# Nanobody variants against a Streptomyces ANTAR domain-containing protein

The target is an ANTAR domain-containing protein from Streptomyces.

Target sequence: MLSKNRGDGAGKEFSHALGSHASVERATGVLHAVHGMSPAAGFEVLREVAQHTGLTLHSVAESVMAWALGGPLPEMVDQELNAAVRRRMPGDGTQQPG

Starting nanobody (VHH), numbered sequentially along the chain: EVQLLESGGGLVQPGGSLRLSCAASGRTSGILGMGWFRQAPGKGREFVATINLVSGTTYYGDSVKGRFTISRDNSKNTAYLQMNSLRAEDTAVYYCAASVRFSSRPRPRGEYDYWGQGTQVTVSS

This is the structural model for those sequences.
């Protein structure tokens, strides 16, 4: 198997990780398109939302993608996503020490 | 900071039509939704319509569904409200609103970050 050929033996985990990475990249692309966020800042937004909601990074990314296509945004993701974006917008809510 | 400029209001006979425009200027890159609210004399502010600027998804208040159509032109940062089959009860000041929030369904208040000054629509026979 490819993952065992690379020494970790977790091909399904690698497939899930690759799928999650693709979803995360697409979601950061949405954040870039709508707010001008760098890929790094967008990734940190998704991570923060996942941490605060208890959802996986993949689940958060999928919610952002679904919203961009007209789908619903779960209430907790709605709240945490907006808070995380606002904290990173220039001159808005950024007066925290470092 | 975002500025919203409404236009297209006026006086119209029952059954007539008007098209309102709302042009956003300033730091518009963070605007994710635009919509319309209205306020008749002595009444509270009523949700009319909203559009998600990313997906194009629209939502309408029950009193206007089927008669009003909201649309957008993202290249001009402008939302439009086509109002058909107008009735006396549609008489109000119409306010454009814009949101920087990720939301699938706006609420009547508190979900909009920027407001226009309003444009009067009067339906009179």
């Amino acid at each position: 198997m490819l993952s065992k050929n690379r020494g970790d033996g977790a091909g399904k985990e690698f497939s899930h990780a690759l799928g999650s990475h693709a979803s995360v990249e697409r979601a950061t692309g949405v954040l870039h398109a709508v707010h001008g966020m760098s890929p790094a800042a967008g990734f940190e937004v998704l991570r923060e939302v996942a941490q605060h909601t208890g959802l996986t990074l993949h689940s958060v990314a999928e919610s952002v993608m679904a919203w961009a296509l007209g789908g619903p945004l779960p209430e907790m993701v709605d709240q945490e996503l907006n808070a995380a974006v606002r904290r990173r917008m220039p001159g808005d809510g950024t007066q925290q020490p470092g | 900071e975002v500025q919203l400029l409404e236009s297209g209001g006026g006086l119209v006979q029952p059954g007539g039509s008007l098209r309102l425009s709302c042009a956003a200027s300033g730091r518009t890159s963070g605007i994710l939704g635009m919509g319309w609210f209205r306020q008749a004399p002595g009444k509270g502010r009523e949700f009319v319509a909203t559009i998600n600027l990313v997906s194009g998804t629209t939502y309408y208040g029950d009193s206007v569904k089927g008669r009003f159509t909201i649309s957008r032109d993202n290249s001009k940062n402008t939302a439009y409200l086509q109002m058909n089959s107008l009735r006396a009860e549609d008489t109000a000041v119409y306010y454009c609103a814009a949101s920087v929030r990720f939301s699938s369904r706006p609420r009547p208040r508190g979900e909009y970050d920027y407001w226009g000054q309003g444009t009067q629509v009067t339906v009179s026979s």

All structures and binding outcomes here are computational predictions, and none has been measured.

## R27->N/S104->I

Adding R27->N/S104->I to the starting binder should make binding weaker. R27 in CDR1 only grazes target P90, while S104 in CDR3 rests against target P72. The variant has no reliable modelled pose. A bulky isoleucine may fit poorly against that target loop, but the two replacements cannot be separated.

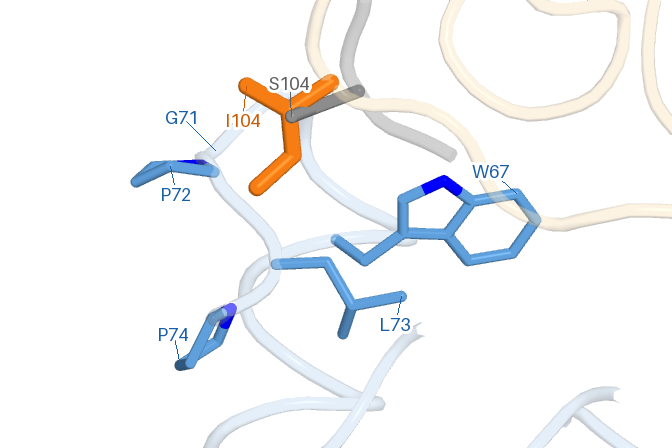
S104->I near target W67, P72 and L73, overlaid on the earlier pose, with the old side chain gray, the new one orange and target residues blue. In every panel, a dashed line is a polar contact in that particular model; the discussion ignores those that don't recur across predictions.

## R101->N/F102->S

The predicted result for R101->N/F102->S is a loss of affinity. In CDR3, R101 packs against target N82. F102 sits among target L31, V34, H35, W67, L81, N82 and V85, and its backbone hydrogen-bonds to N82. The variant cannot be placed with confidence. A small polar serine would probably leave this largely hydrophobic pocket unfilled, though N101 may also contribute.

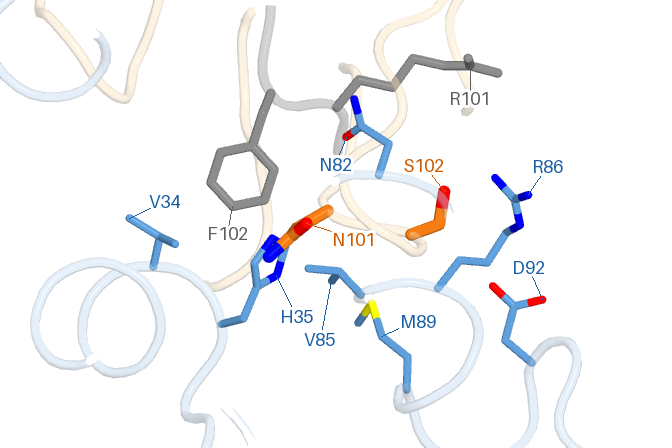
R101->N/F102->S overlaid on the earlier pose, near target V34, H35, N82, V85 and R86.

## S55->T

S55->T, in the binder's CDR2, weakens predicted binding. The serine lies against target L69, and with threonine no dependable pose emerges. Threonine keeps the hydroxyl and adds only a methyl group, which suggests that this spot tolerates little extra bulk. The starting design remains the best design so far.

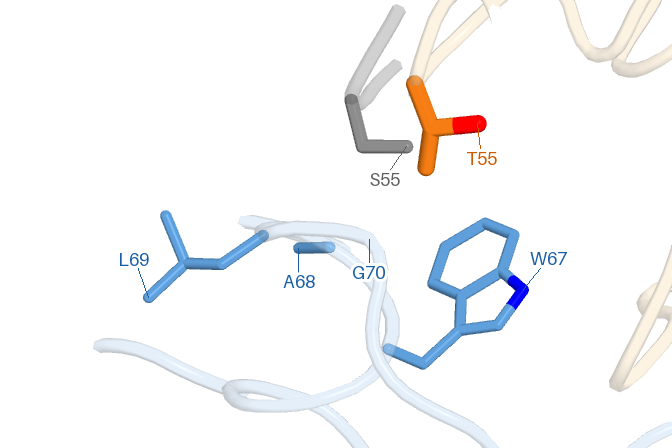
S55->T beside target W67, A68, L69 and G70.

## S29->Y/L32->F

For this binder, S29->Y/L32->F is expected to hinder binding. Both positions are in CDR1, where S29 brushes target V34 and L32 packs against target V34 and W67. The variant's placement is uncertain. The aromatic rings may be too large for this surface, although either one could be responsible.

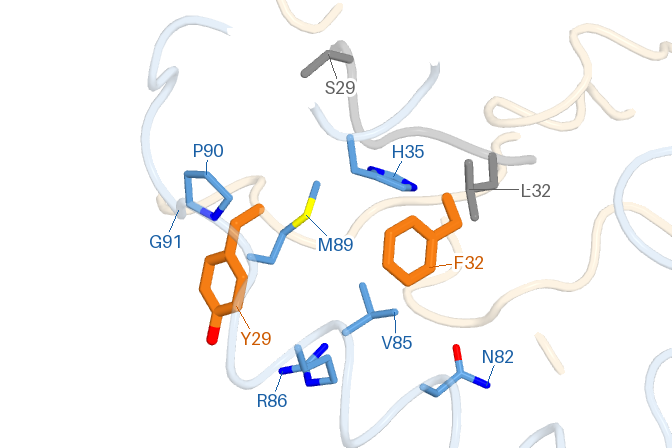
S29->Y/L32->F with target H35, N82, V85, R86 and M89.

## S29->V/G33->A

In silico, the affinity of S29->V/G33->A improves over the starting design. Where S29 only skims target V34, V29 packs against target H35, plausibly because a compact nonpolar side chain sits well against the histidine ring. Binder position 33 has no lasting target contact as glycine or alanine, though alanine could stiffen CDR1. Neither replacement can take sole credit, and both are carried forward in the best design so far.

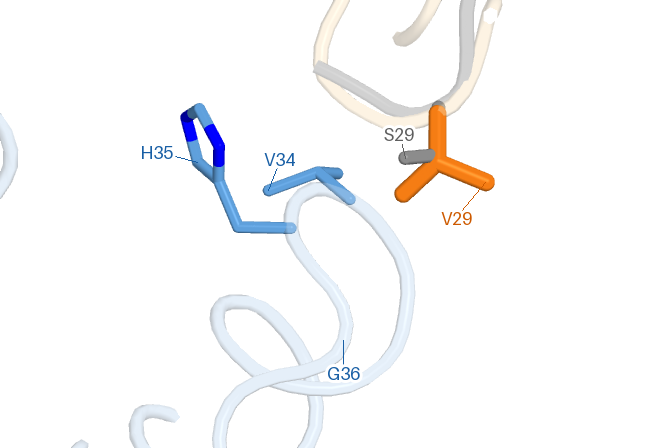
S29->V beside target V34, H35 and G36.

## S55->T with V29 and A33

Adding S55->T to this new background should make binding much weaker. S55 still lies against target L69, and the threonine variant again lacks a trustworthy pose. The changes in CDR1 do not appear to make CDR2 any more tolerant.

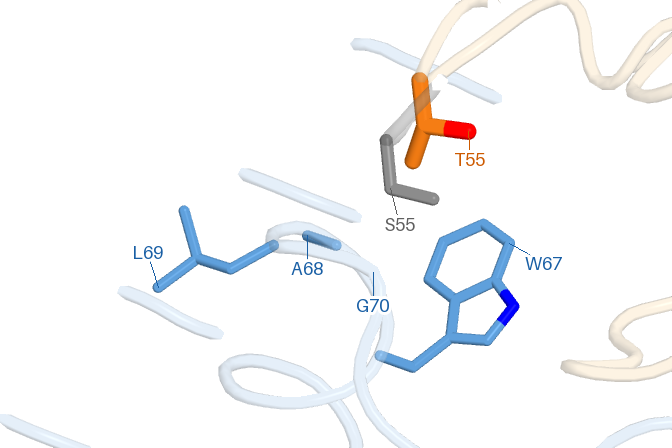
S55->T near the target stretch from W67 to G70.

## S55->P/F102->G

The prediction for S55->P/F102->G is a large loss of binding, with no settled pose. Proline replaces the serine that meets target L69 and restricts the CDR2 backbone. Glycine removes the whole ring from the pocket around target L31, W67 and L81. Either change could plausibly account for the result.

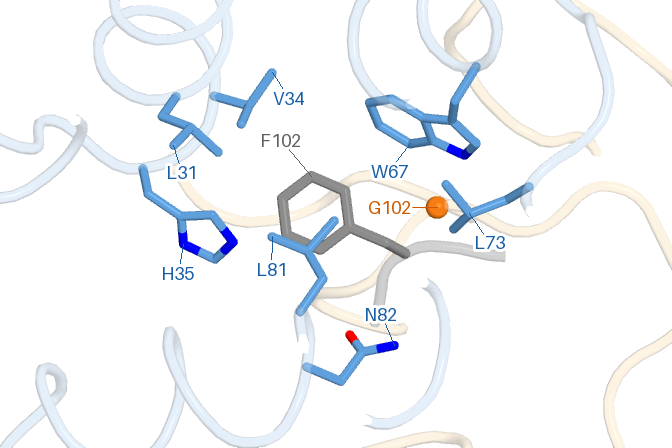
F102->G overlaid on the earlier pose, among target L31, V34, H35, W67, L81 and N82.

## L32->I/F102->W

L32->I/F102->W, spanning CDR1 and CDR3, weakens modelled binding. I32 touches target V34 and W67 just as leucine does. W102 keeps most of the phenylalanine's contacts and the backbone bond to target N82. It also reaches target V30, V64 and L73 and hydrogen-bonds to H35, but no longer meets V85.

The neighboring binder residues lose their hold. S103 gives up its backbone hydrogen bond to target W67, and S104 loses both its packing on P72 and its hydrogen bond to the L73 backbone. The larger ring may fill the pocket at the cost of displacing the loop, though an effect of I32 cannot be excluded.

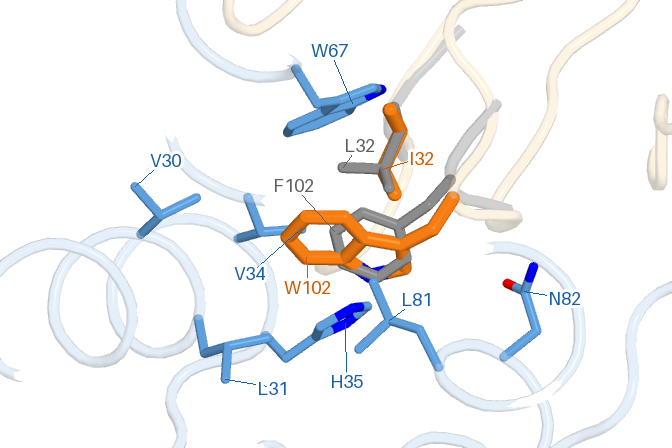
L32->I/F102->W among target V30, L31, V34, H35, W67, L81 and N82.

## S103->L/R107->D

For this binder, S103->L/R107->D is predicted to hinder binding severely. In the best design so far, the backbone of S103 hydrogen-bonds to target W67, and R107, further along CDR3, forms a salt bridge with target D78. The variant yields no convincing pose. Aspartate would turn that attraction into repulsion, and leucine might crowd the close backbone approach, but their shares are unknown.

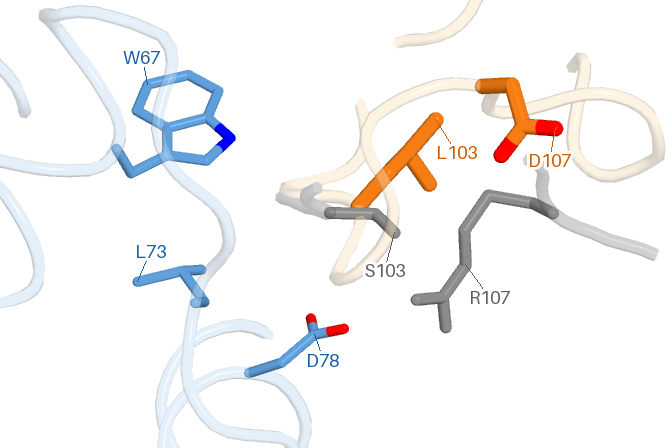
S103->L/R107->D near target W67, L73 and D78.

## S55->M

In silico, the affinity of S55->M falls far below that of the best design so far. A flexible, hydrophobic methionine might seem a natural partner for target L69, which the serine touches, yet the complex cannot be modelled with confidence. As with threonine, a shortage of room is a possible explanation.

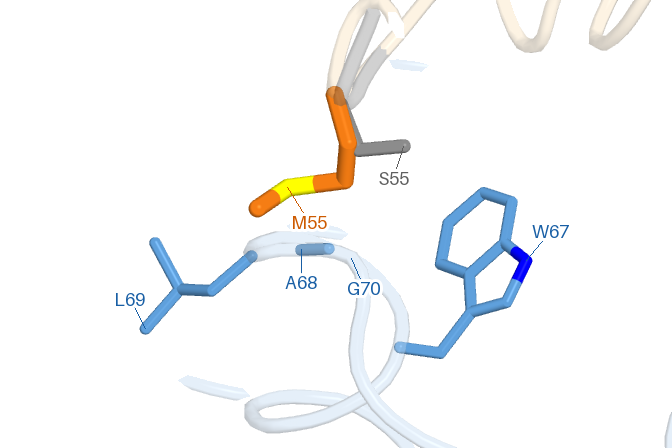
S55->M overlaid on the earlier pose, beside target W67, A68, L69 and G70.

## F102->L/R107->K

Adding F102->L/R107->K should make binding much weaker. Both replacements are conservative, but no reliable pose remains. Leucine is hydrophobic without offering phenylalanine's broad, flat face to the pocket beside target H35 and W67. Lysine keeps the positive charge but changes the reach and geometry available for pairing with target D78. The cost of each is unresolved.

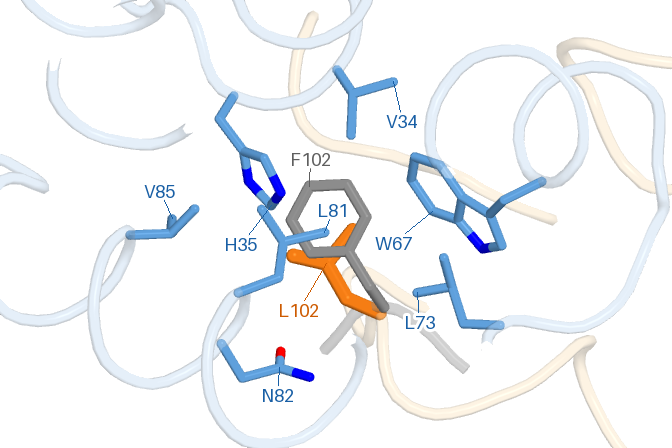
F102->L among target V34, H35, W67, L73, L81, N82 and V85.

## R109->P

The computed result for R109->P is a gain in binding. This CDR3 position has no persistent target contact as either arginine or proline, so the contacts do not explain the gain. Proline may help hold the long loop in a suitable shape. P109 joins V29 and A33 in the best design so far.

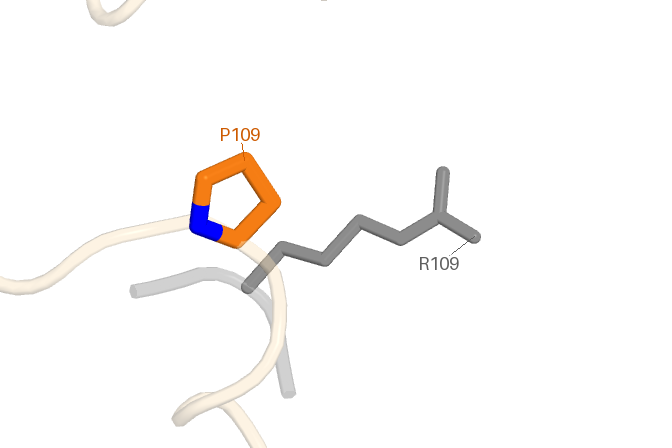
R109->P, with no target residue close enough to be drawn.

## S55->T/V100->Q

S55->T/V100->Q, in CDR2 and CDR3, greatly weakens predicted binding. T55 packs on target G70 instead of L69, and its binder neighbor V54 trades target A68 for V34. Position 100 only grazes target H35 and N82, whether valine or glutamine. The shift in CDR2 and the earlier threonine variants make T55 the likelier cause.

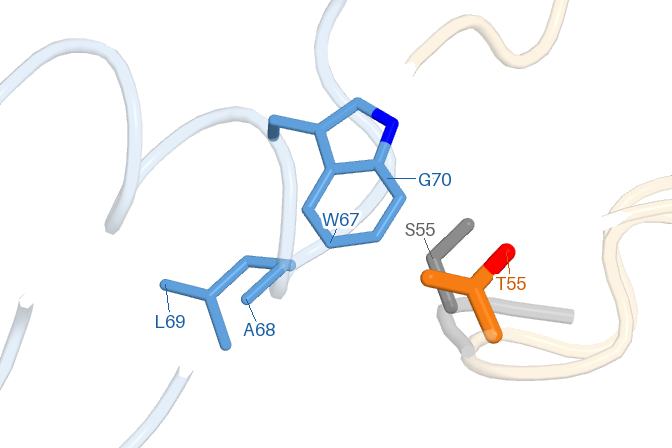
S55->T alongside target W67, A68, L69 and G70.

## R101->Y

For this binder, R101->Y is expected to hinder binding. R101 packs against target N82 and lies close to the like-charged target R86. Tyrosine removes that apparent repulsion and packs on both residues, while binder V54 picks up target V34. These contacts look favorable and do not account for the loss. Arginine's charge or flexibility may matter more than the added packing.

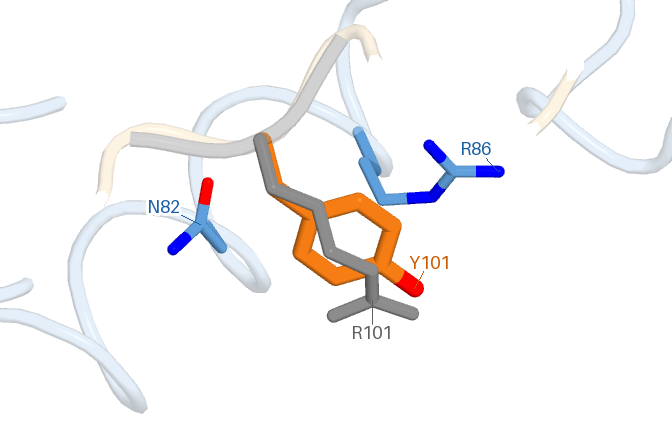
R101->Y beside target N82 and R86.

## N52->S/S55->T

In silico, the affinity of N52->S/S55->T drops sharply relative to the best design so far. In CDR2, N52 lightly touches target W67, whereas S52 has no stable contact. T55 leaves target L69 and only skims W67, A68 and G70, and binder V54 loses target A68.

CDR3 changes too. F102 loses target V34 but gains L73 and a backbone hydrogen bond to W67, while S103 loses its own bond to W67. Together, the replacements seem to alter how the binder sits on the target.

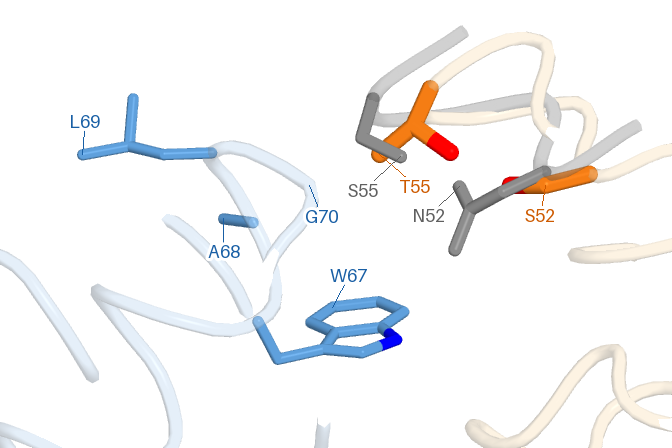
N52->S/S55->T near target W67, A68, L69 and G70.

## S55->T with V29, A33 and P109

Adding S55->T alone to the best design so far should make binding much weaker. T55 packs against target A68 and G70 in place of L69. Binder V54 loses target A68, and V29, over in CDR1, loses target H35. A single added methyl group apparently disturbs the fit well beyond its own position.

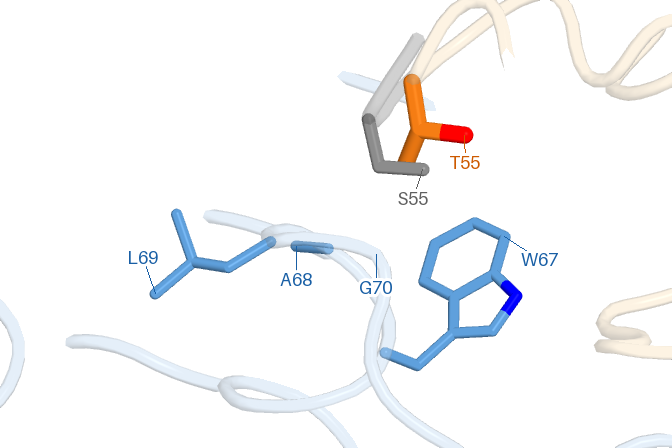
S55->T next to target residues W67 through G70.

## V100->Q/R107->Q

The prediction for V100->Q/R107->Q is a gain in affinity. Q100 brushes target H35 and N82 just as valine does. In this background R107 only grazes target E75 and D78, so there is little to lose when Q107 makes no regular contact.

These contacts leave the gain unexplained, though neutral polar side chains may suit the partly exposed loop. The gain belongs to the pair, and both glutamines are carried into the best design so far.

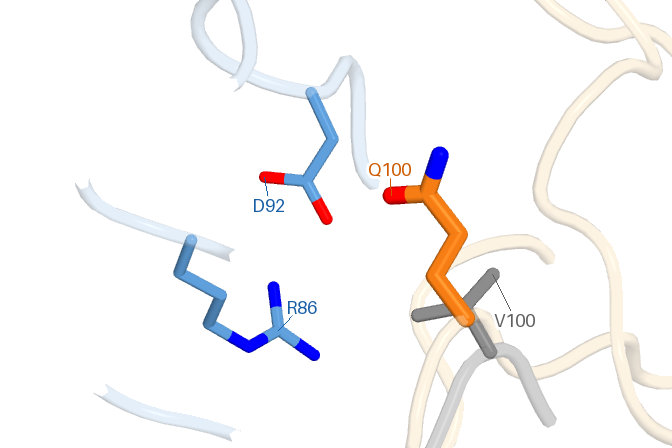
V100->Q with target R86 and D92.

## T57->M/S104->T

T57->M/S104->T, in CDR2 and CDR3, greatly weakens modelled binding. M57 packs against target G70, which T57 merely brushes. T104 keeps the serine's packing on target P72 and its hydrogen bond to the L73 backbone. No contact is visibly lost, so the cause is unclear. Extra bulk at either position may strain the fit against this target loop.

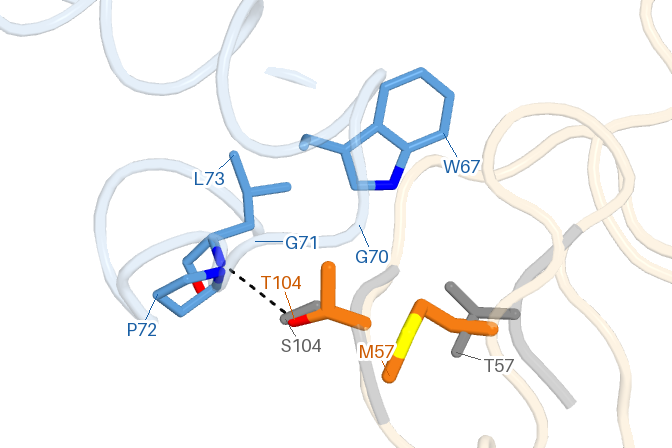
T57->M/S104->T near target W67, G70, G71, P72 and L73.

## The final design and what the target favors

The best design overall carries S29->V/G33->A/V100->Q/R107->Q/R109->P. It has a confidently modelled interface and is predicted to bind far better than the starting nanobody.

Final sequence: EVQLLESGGGLVQPGGSLRLSCAASGRTVGILAMGWFRQAPGKGREFVATINLVSGTTYYGDSVKGRFTISRDNSKNTAYLQMNSLRAEDTAVYYCAASQRFSSRPQPPGEYDYWGQGTQVTVSS

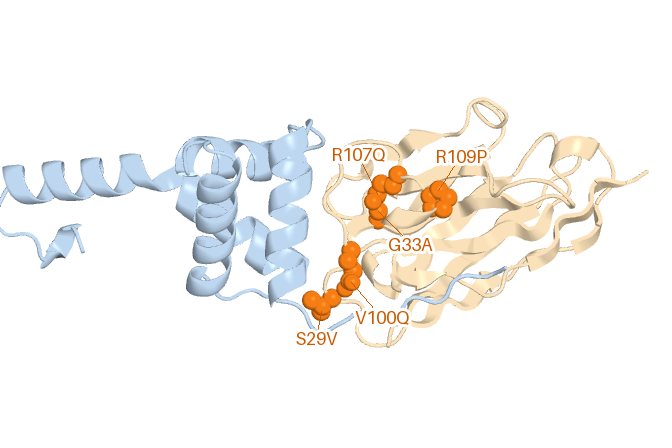
The final complex, with the target pale blue, the binder pale orange and the side chains that differ from the start shown as orange spheres.

The predictions favor an interface centered on binder F102, in the helical pocket formed by target L31, V34, H35, W67, L81, N82 and V85. Phenylalanine appears to be the right size, since variants with smaller residues or tryptophan all fare worse, although each carries another replacement. Small serines suit the next positions, where the S103 backbone bonds to target W67 and S104 meets target P72 and the L73 backbone.

Around this core, the models favor moderately sized aliphatic side chains: binder V29 on target H35, L32 on V34 and W67, and V54 on V34, W67 and A68. The backbone of binder G30 also hydrogen-bonds to that of target V34. Binder position 55 does best as serine against target L69, with both threonine and methionine predicted to weaken binding on their own.

Complementary charges line the edge of the final model, where binder R101 pairs with target D78 and binder D113 with target R86. The predictions favor keeping R101 and avoiding added bulk against target residues 67 to 73. More contact does not reliably improve predicted affinity here, and the retained replacements all lie at the margin of the interface or away from it, leaving the core side chains intact.